# Minibinder design against a DUF4440 protein

The target was a DUF4440 domain-containing protein from unclassified Chloroflexota.

Target sequence: MQYEGVLAELMTLESAAMERWRKGDPWGFIELYAPDTTYFDTGTPRRINGREALSAEYKQRQGKIFYDVMDFLDPRVQVHGDMAVLFYRFLSTVLNSDGSVSSRTPWNCTEVYQRINGSWKIIHNHWSQIRGERY

Starting binder sequence: MKITFKEGGFTFELEIEKKGDEIILYIRVRLDKNGELLLYRIFKAAKKSDNADKIFDQQIKESLKIAKELLQ

The predicted pose of the binder on its target:
């Protein structure tokens, strides 16, 4: 089953949230999470349960993380009813003032969305950093 | 402003957004044969950069390179 419309819709939501994140504003993502969402990334040693706990974690990061270039590579979605799994490879790039690359970090991302009251909300998000020279 | 063009079996969809002191370039690269989205890039540039055209050309070139690598 082809889900081009859902992929486009989710990529719009994701990119808008990521745009705010790259400017040091995590609230773009927080607003996209469901109240009972769950979260993993490399900076959280244990699963974060709930949007309130996730908000507390994101407030500590506010203004400390930004990207000049964001690449969503080969994004795909699998849809089952009111649930969708969005997944992609992601490259975050910070540039020096002269335009050269200061850092580039590769990620795998899996995001589970559920349509709640007509809106897609993230109910689980997992970011894993790709380590080493394999990216 | 939106620009669409085809090159090398890909369709490039570029959108330019002017926001404050920044120009944000959105680049979507699709495979021509099936419309599959291969790359979505968001790039920030300074709005008043003297080298804006060079930066845009560089970003298109980089996006093409990435799209070719994704097919291999």
């Amino acid at each position: 089953m082809q889900y081009e419309g859902v992929l486009a819709e989710l990529m719009t939501l994701e990119s808008a949230a990521m745009e705010r994140w790259r400017k040091g504003d995590p609230w773009g993502f927080i607003e996209l999470y469901a109240p009972d969402t769950t979260y993993f990334d490399t900076g959280t040693p244990r699963r974060i349960n709930g949007r309130e706990a996730l908000s507390a974690e994101y407030k500590q990061r506010q203004g400390k993380i930004f990207y000049d270039v964001m690449d969503f590579l080969d994004p795909r979605v699998q849809v089952h009813g009111d649930m969708a799994v969005l997944f992609y490879r992601f490259l975050s790039t910070v540039l020096n003032s002269d335009g050269s690359v200061s850092s580039r970090t590769p990620w795998n991302c899996t995001e589970v969305y559920q349509r709640i009251n007509g809106s897609w909300k993230i109910i689980h998000n997992h970011w894993s950093q790709i380590r080493g020279e394999r990216y | 402003m939106k620009i669409t063009f085809k090159e090398g079996g890909f369709t490039f969809e570029l959108e330019i957004e002017k926001k404050g002191d920044e120009i944000i370039l959105y680049i979507r690269v699709r495979l021509d044969k099936n419309g599959e989205l291969l790359l979505y890039r968001i790039f920030k540039a300074a709005k008043k950069s003297d080298n804006a055209d060079k930066i845009f050309d560089q970003q298109i070139k980089e996006s093409l390179k990435i799209a070719k690598e994704l097919l291999q």

All structures and binding outcomes described here were computed predictions, not measurements.

## 1. E36L

E36, on binder strand 4, formed a salt bridge with target R76 but also lay near the like-charged target D74. With leucine there, the design was a far poorer predicted binder than the start. No reliable pose emerged, so new contacts could not be assessed. The acidic side chain probably contributed more than its repulsion cost.

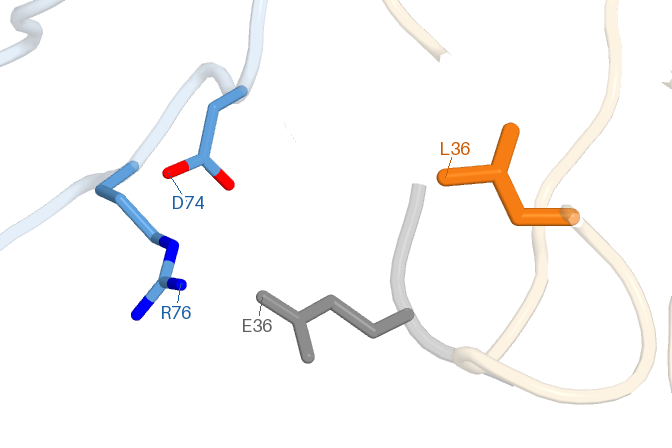
E36L overlaid on the earlier pose, with the old side chain gray, the new one orange, and target D74 and R76 blue. Dashes in these pictures mark polar contacts in a single prediction; only those that persist from model to model count as bonds in the text.

## 2. L70F

L70, on binder helix 1, rested against target L73. The modelled interface deteriorated with phenylalanine, and the start remained the current lead. F70 reached target L73 and D74, while binder L39 and I66 also met L73. These added contacts did not explain the decline.

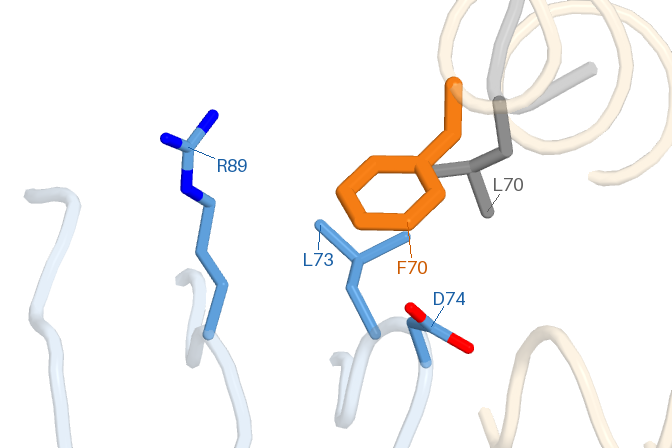
L70F with target L73, D74 and R89.

## 3. I24V

I24, on binder strand 3, only grazed target R22. Shortening it to valine left predicted binding about the same, and the mutation was not kept. V24 grazed the same residue, suggesting that the missing methyl group had contributed little.

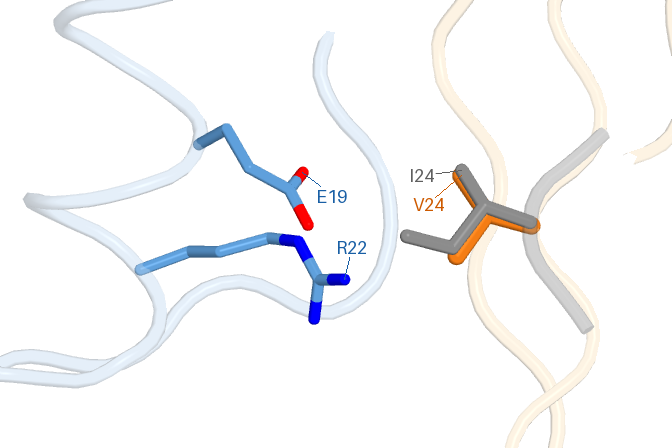
I24V with target E19 and R22.

## 4. I24E/L38F/K44E

Binder I24 brushed target R22, and L38 shared a backbone hydrogen bond with target D74. Binder K44 held target D68 by a backbone bond and a salt bridge while lying against the like-charged R22. This design was a much poorer predicted binder than the current lead.

Both new glutamates formed salt bridges with target R22, E24 also reached target K23, and F38 lay against D74. However, E24 sat near the acidic target E19, and the D68 salt bridge was gone. Those costs may have outweighed the gains, though no single mutation could be blamed.

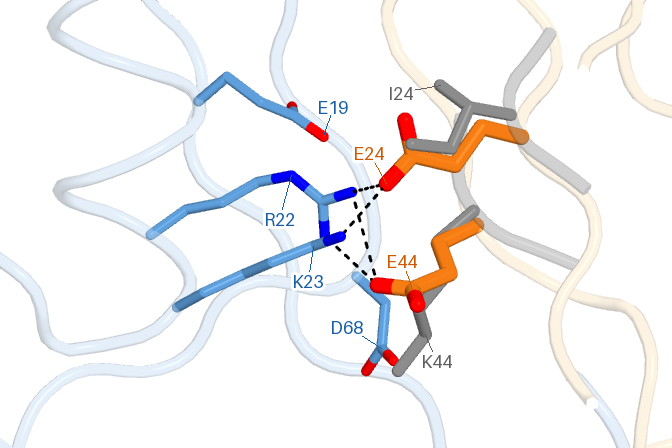
K44E and I24E with target E19, R22, K23 and D68.

## 5. I24L/L37R/I42N

Binder I24 lay at the fringe of target R22, L37 contacted target P75, and I42 met target M70 through packing and a backbone bond. The modelled interface deteriorated sharply, and the design was dropped. L24 stayed peripheral and N42 retained the M70 contacts, but R37 hardly reached P75, and binder Y40 exchanged target S15 for P75. Placing polar groups at two hydrophobic positions was a plausible cause.

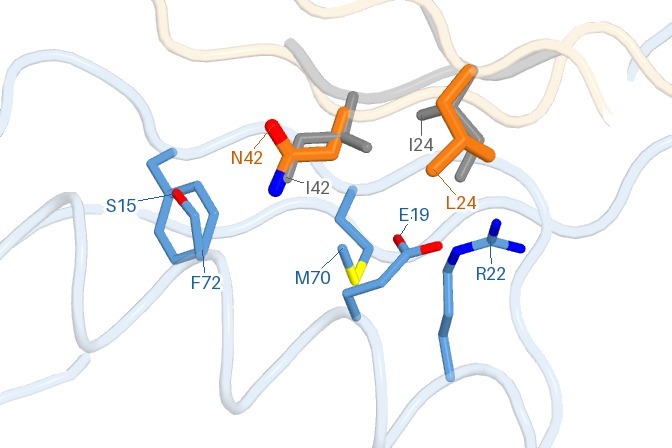
I42N and I24L with target S15, E19, R22, M70 and F72.

## 6. E36I/Y40I/I66Q

Binder E36 paired with target R76, while Y40 lay against target S15 and F72 and bonded to the F72 backbone. I66, on the binder helix, skimmed target D71 and L73. The result was a far poorer predicted binder, with no dependable pose. Losing E36 may have sufficed, as in design 1, so the effects of the other mutations remained unknown.

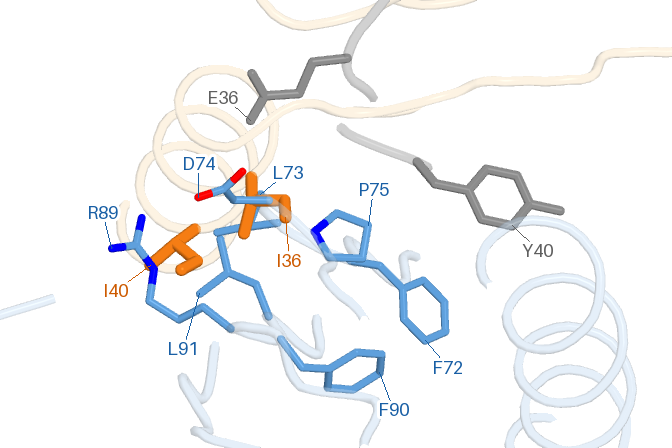
Y40I and E36I overlaid on the earlier pose, with target F72, L73, D74, P75 and R89 among the residues drawn.

## 7. R30F

R30, on binder strand 3, made only marginal contact with target E4. Phenylalanine gave a better predicted binder, which became the current lead. F30 and binder L37 both settled against target Y3, and binder N34 and E36 gained hydrogen bonds to target Q2 and M1, respectively. A small hydrophobic cluster around Y3 probably helped hold the target's N-terminal loop.

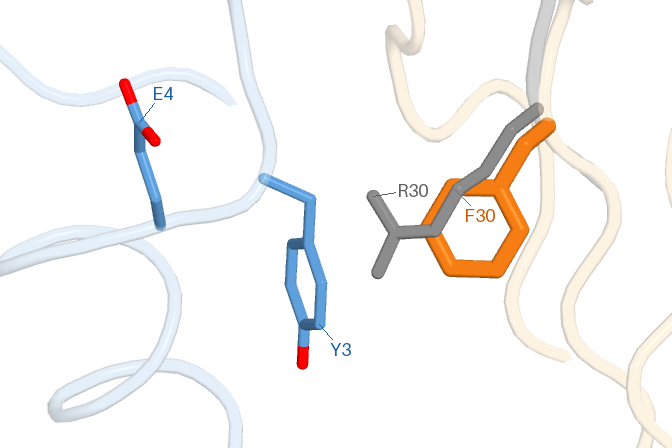
R30F with target Y3 and E4.

## 8. I42F

I42, on binder strand 4, touched target M70 and bonded to its backbone. With phenylalanine, the modelled interface was about as good as the current lead's, and isoleucine stayed. F42 preserved the backbone bond and extended to target S15, E19 and F72. The site apparently had room for a ring without rewarding it.

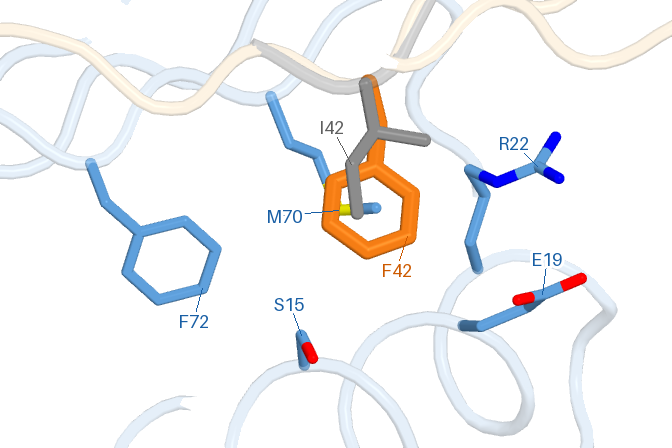
I42F with target S15, E19, R22, M70 and F72.

## 9. L37N

L37, on binder strand 4, nestled against target Y3 and P75. Asparagine made the design a poorer predicted binder. N37 kept only P75, binder F30 lost Y3, and the hydrogen bonds to target M1 and Q2 disappeared. Leucine's nonpolar surface seemed to support the whole N-terminal patch.

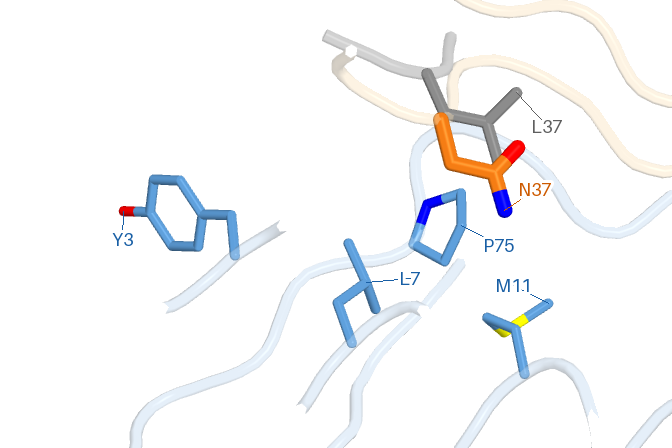
L37N with target Y3, L7, M11 and P75.

## 10. L37R/L39T/R41Y

Along binder strand 4, L37 contacted target Y3 and P75, and L39 touched target D71. Binder R41 lay against target V69 and formed a salt bridge with D71. Replacing all three made the modelled interface deteriorate severely.

The binder shifted: R37 made a backbone bond with target M1, T39 and Y41 made only glancing contacts, and F30 left Y3. Losing both hydrophobic packing and a charge pair probably unseated the strand, although the individual effects were not separated.

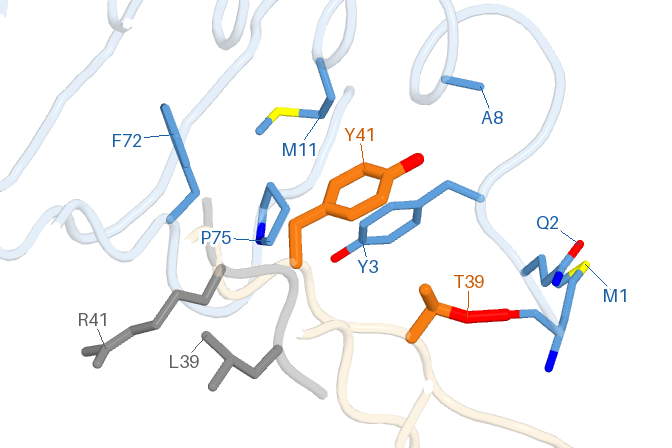
R41Y and L39T, with the old binder overlaid on the new pose, near target residues including M1, Y3, F72 and P75.

## 11. N34K

N34, in a binder loop, hydrogen-bonded through its backbone to target Q2. The lysine design was neither a better nor a poorer predicted binder, so the current lead stood. K34 merely brushed Q2, suggesting that the bond was dispensable.

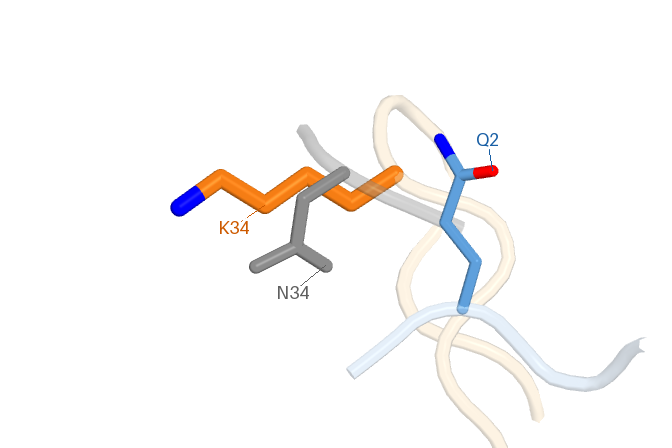
N34K with target Q2.

## 12. K44V

K44, on binder strand 4, had a salt bridge and a backbone bond with target D68, and lay against target F66 and the positively charged R22. The modelled interface improved with valine, and this design became the current lead.

V44 kept the backbone bond and contacted R22 and D68. Target E19 gained a salt bridge with binder K19 and a hydrogen bond with binder Y26. Relief of repulsion near R22, together with these contacts, probably outweighed the lost salt bridge. K44E had also removed the positive charge, but its companion mutations may have masked any benefit.

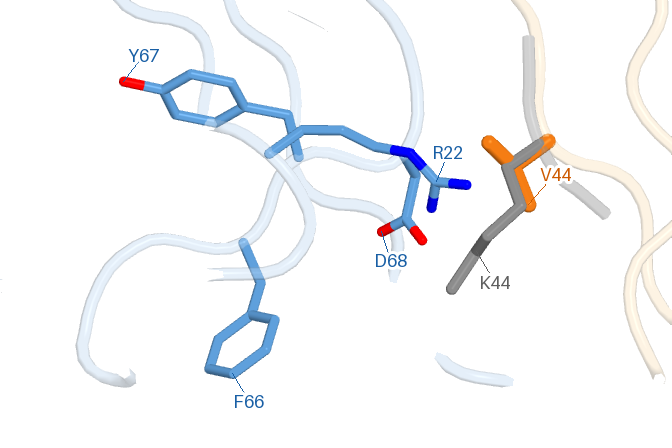
K44V with target R22, F66, Y67 and D68.

## 13. R41I

Binder R41 lay across target V69 and D71, forming a salt bridge with D71 despite the nearby target R104. Isoleucine produced a much poorer predicted binder. I41 touched only D71, while binder Y26 lost packing against target E19 and binder E36 lost target M1. The D71 charge pair appeared important, consistent with design 10.

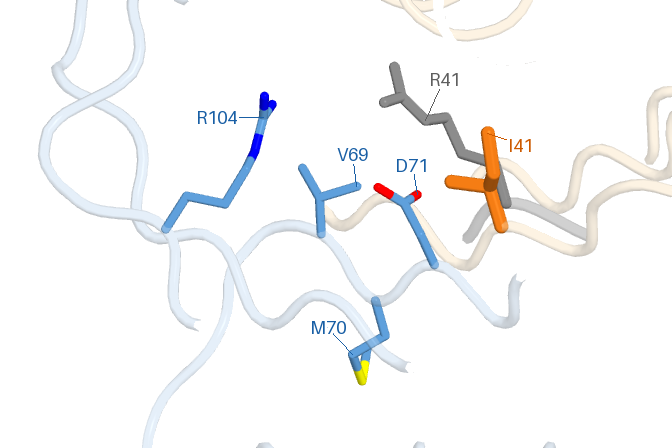
R41I with target V69, M70, D71 and R104.

## 14. N34T

In the current lead, binder N34 still made its backbone hydrogen bond to target Q2. The modelled interface held roughly steady with threonine, which was not adopted. Like lysine, T34 scarcely reached Q2, again pointing to a tolerant loop position.

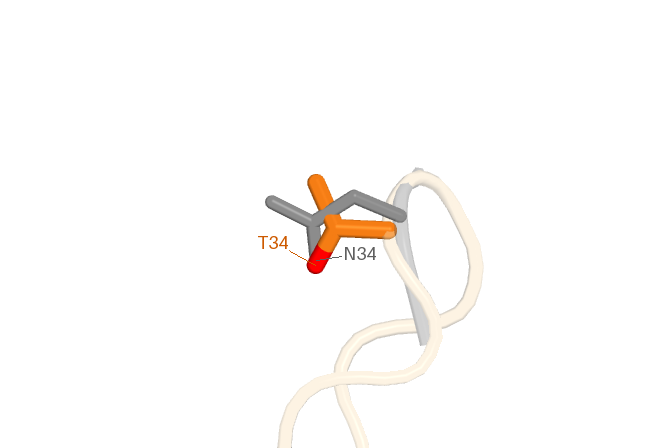
N34T, with no target residue near enough to be drawn.

## 15. E7K/D32Q/F43V

Binder E7, on strand 1, and D32, in a loop, had no lasting target contacts, whereas F43, on strand 4, touched target V69 and L95. The combination was a better predicted binder, and all three mutations passed into the current lead.

V43 retained V69, while K7 and Q32 stayed off the interface. Binder R28 met target Y3, and binder L37 and N51 bonded to the backbones of target M1 and S97, respectively, although binder L39 and R41 lost some packing. The smaller valine may have let the binder settle differently, but the more positive overall charge could also have contributed.

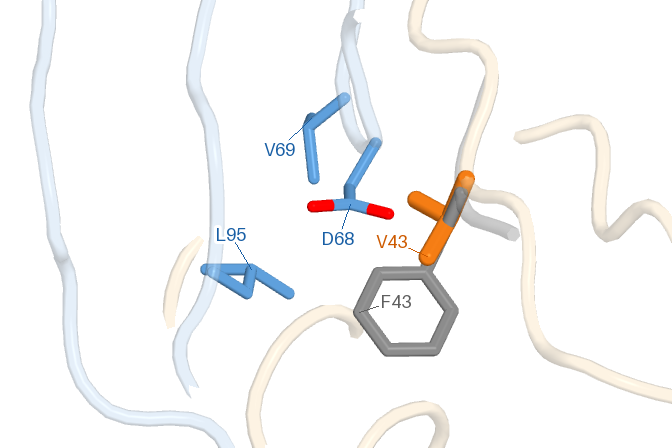
F43V with target D68, V69 and L95.

## 16. R28G/L38I/V44R

R28, on binder strand 3, leaned on target Y3. Binder L38 and V44 made backbone bonds to target D74 and D68, respectively, and V44 also touched target R22. The modelled interface deteriorated relative to the current lead.

G28 lost Y3, while I38 kept its bond. R44 restored the D68 salt bridge but returned a positive charge beside R22, and binder K19 and Y26 lost target E19. This resembled a reversal of design 12, though glycine might also have loosened strand 3.

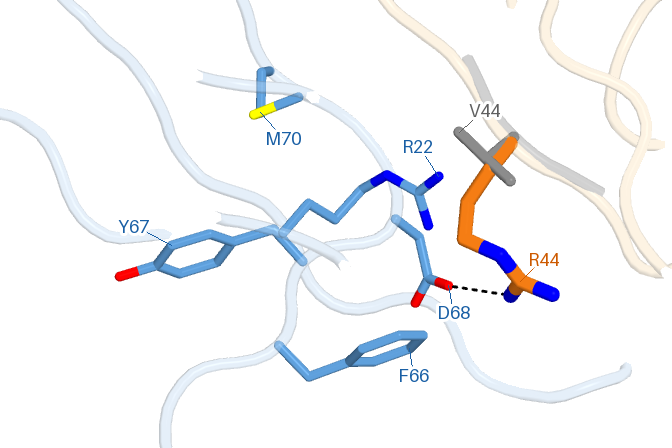
V44R with target R22, F66, Y67, D68 and M70.

## Final design

Design 15 was the best overall. It carried E7K/R30F/D32Q/F43V/K44V and was a far better predicted binder than the start, with a confidently modelled interface.

Final binder sequence: MKITFKKGGFTFELEIEKKGDEIILYIRVFLQKNGELLLYRIVVAAKKSDNADKIFDQQIKESLKIAKELLQ

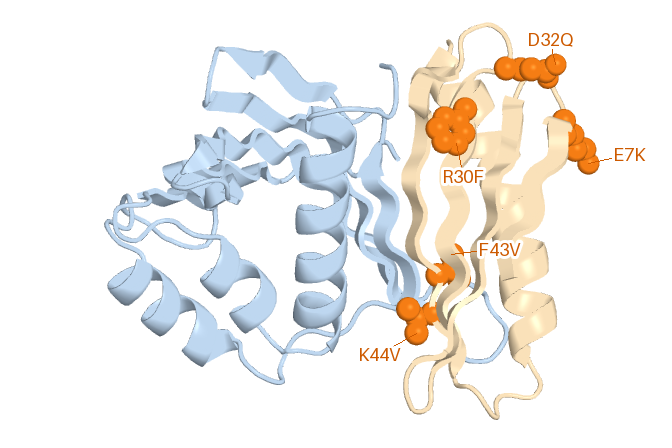
The final complex, with the target pale blue, the binder pale orange, and side chains differing from the start as orange spheres.

## What the predictions favored

The modelled interface rested on binder strand 4, whose positions 38, 40, 42 and 44 made backbone bonds to target D74, F72, M70 and D68. Along it, the predictions favored glutamate at 36, arginine at 41 opposite target D71, and a small neutral valine at 44 beside target R22. Y40 and a hydrophobic residue at 42 supplied packing near target S15. Valine at 43 was favored only as part of a combination.

Around target Y3, the predictions favored an aromatic ring at binder position 30 and leucine at 37, while positions 24 and 34 tolerated the single mutations tried. Changes to avoid were aliphatic replacements for E36 or R41, polar residues at 37, phenylalanine at 70 and, probably, positive charge at 44. Extra contacts alone did not ensure better predicted binding.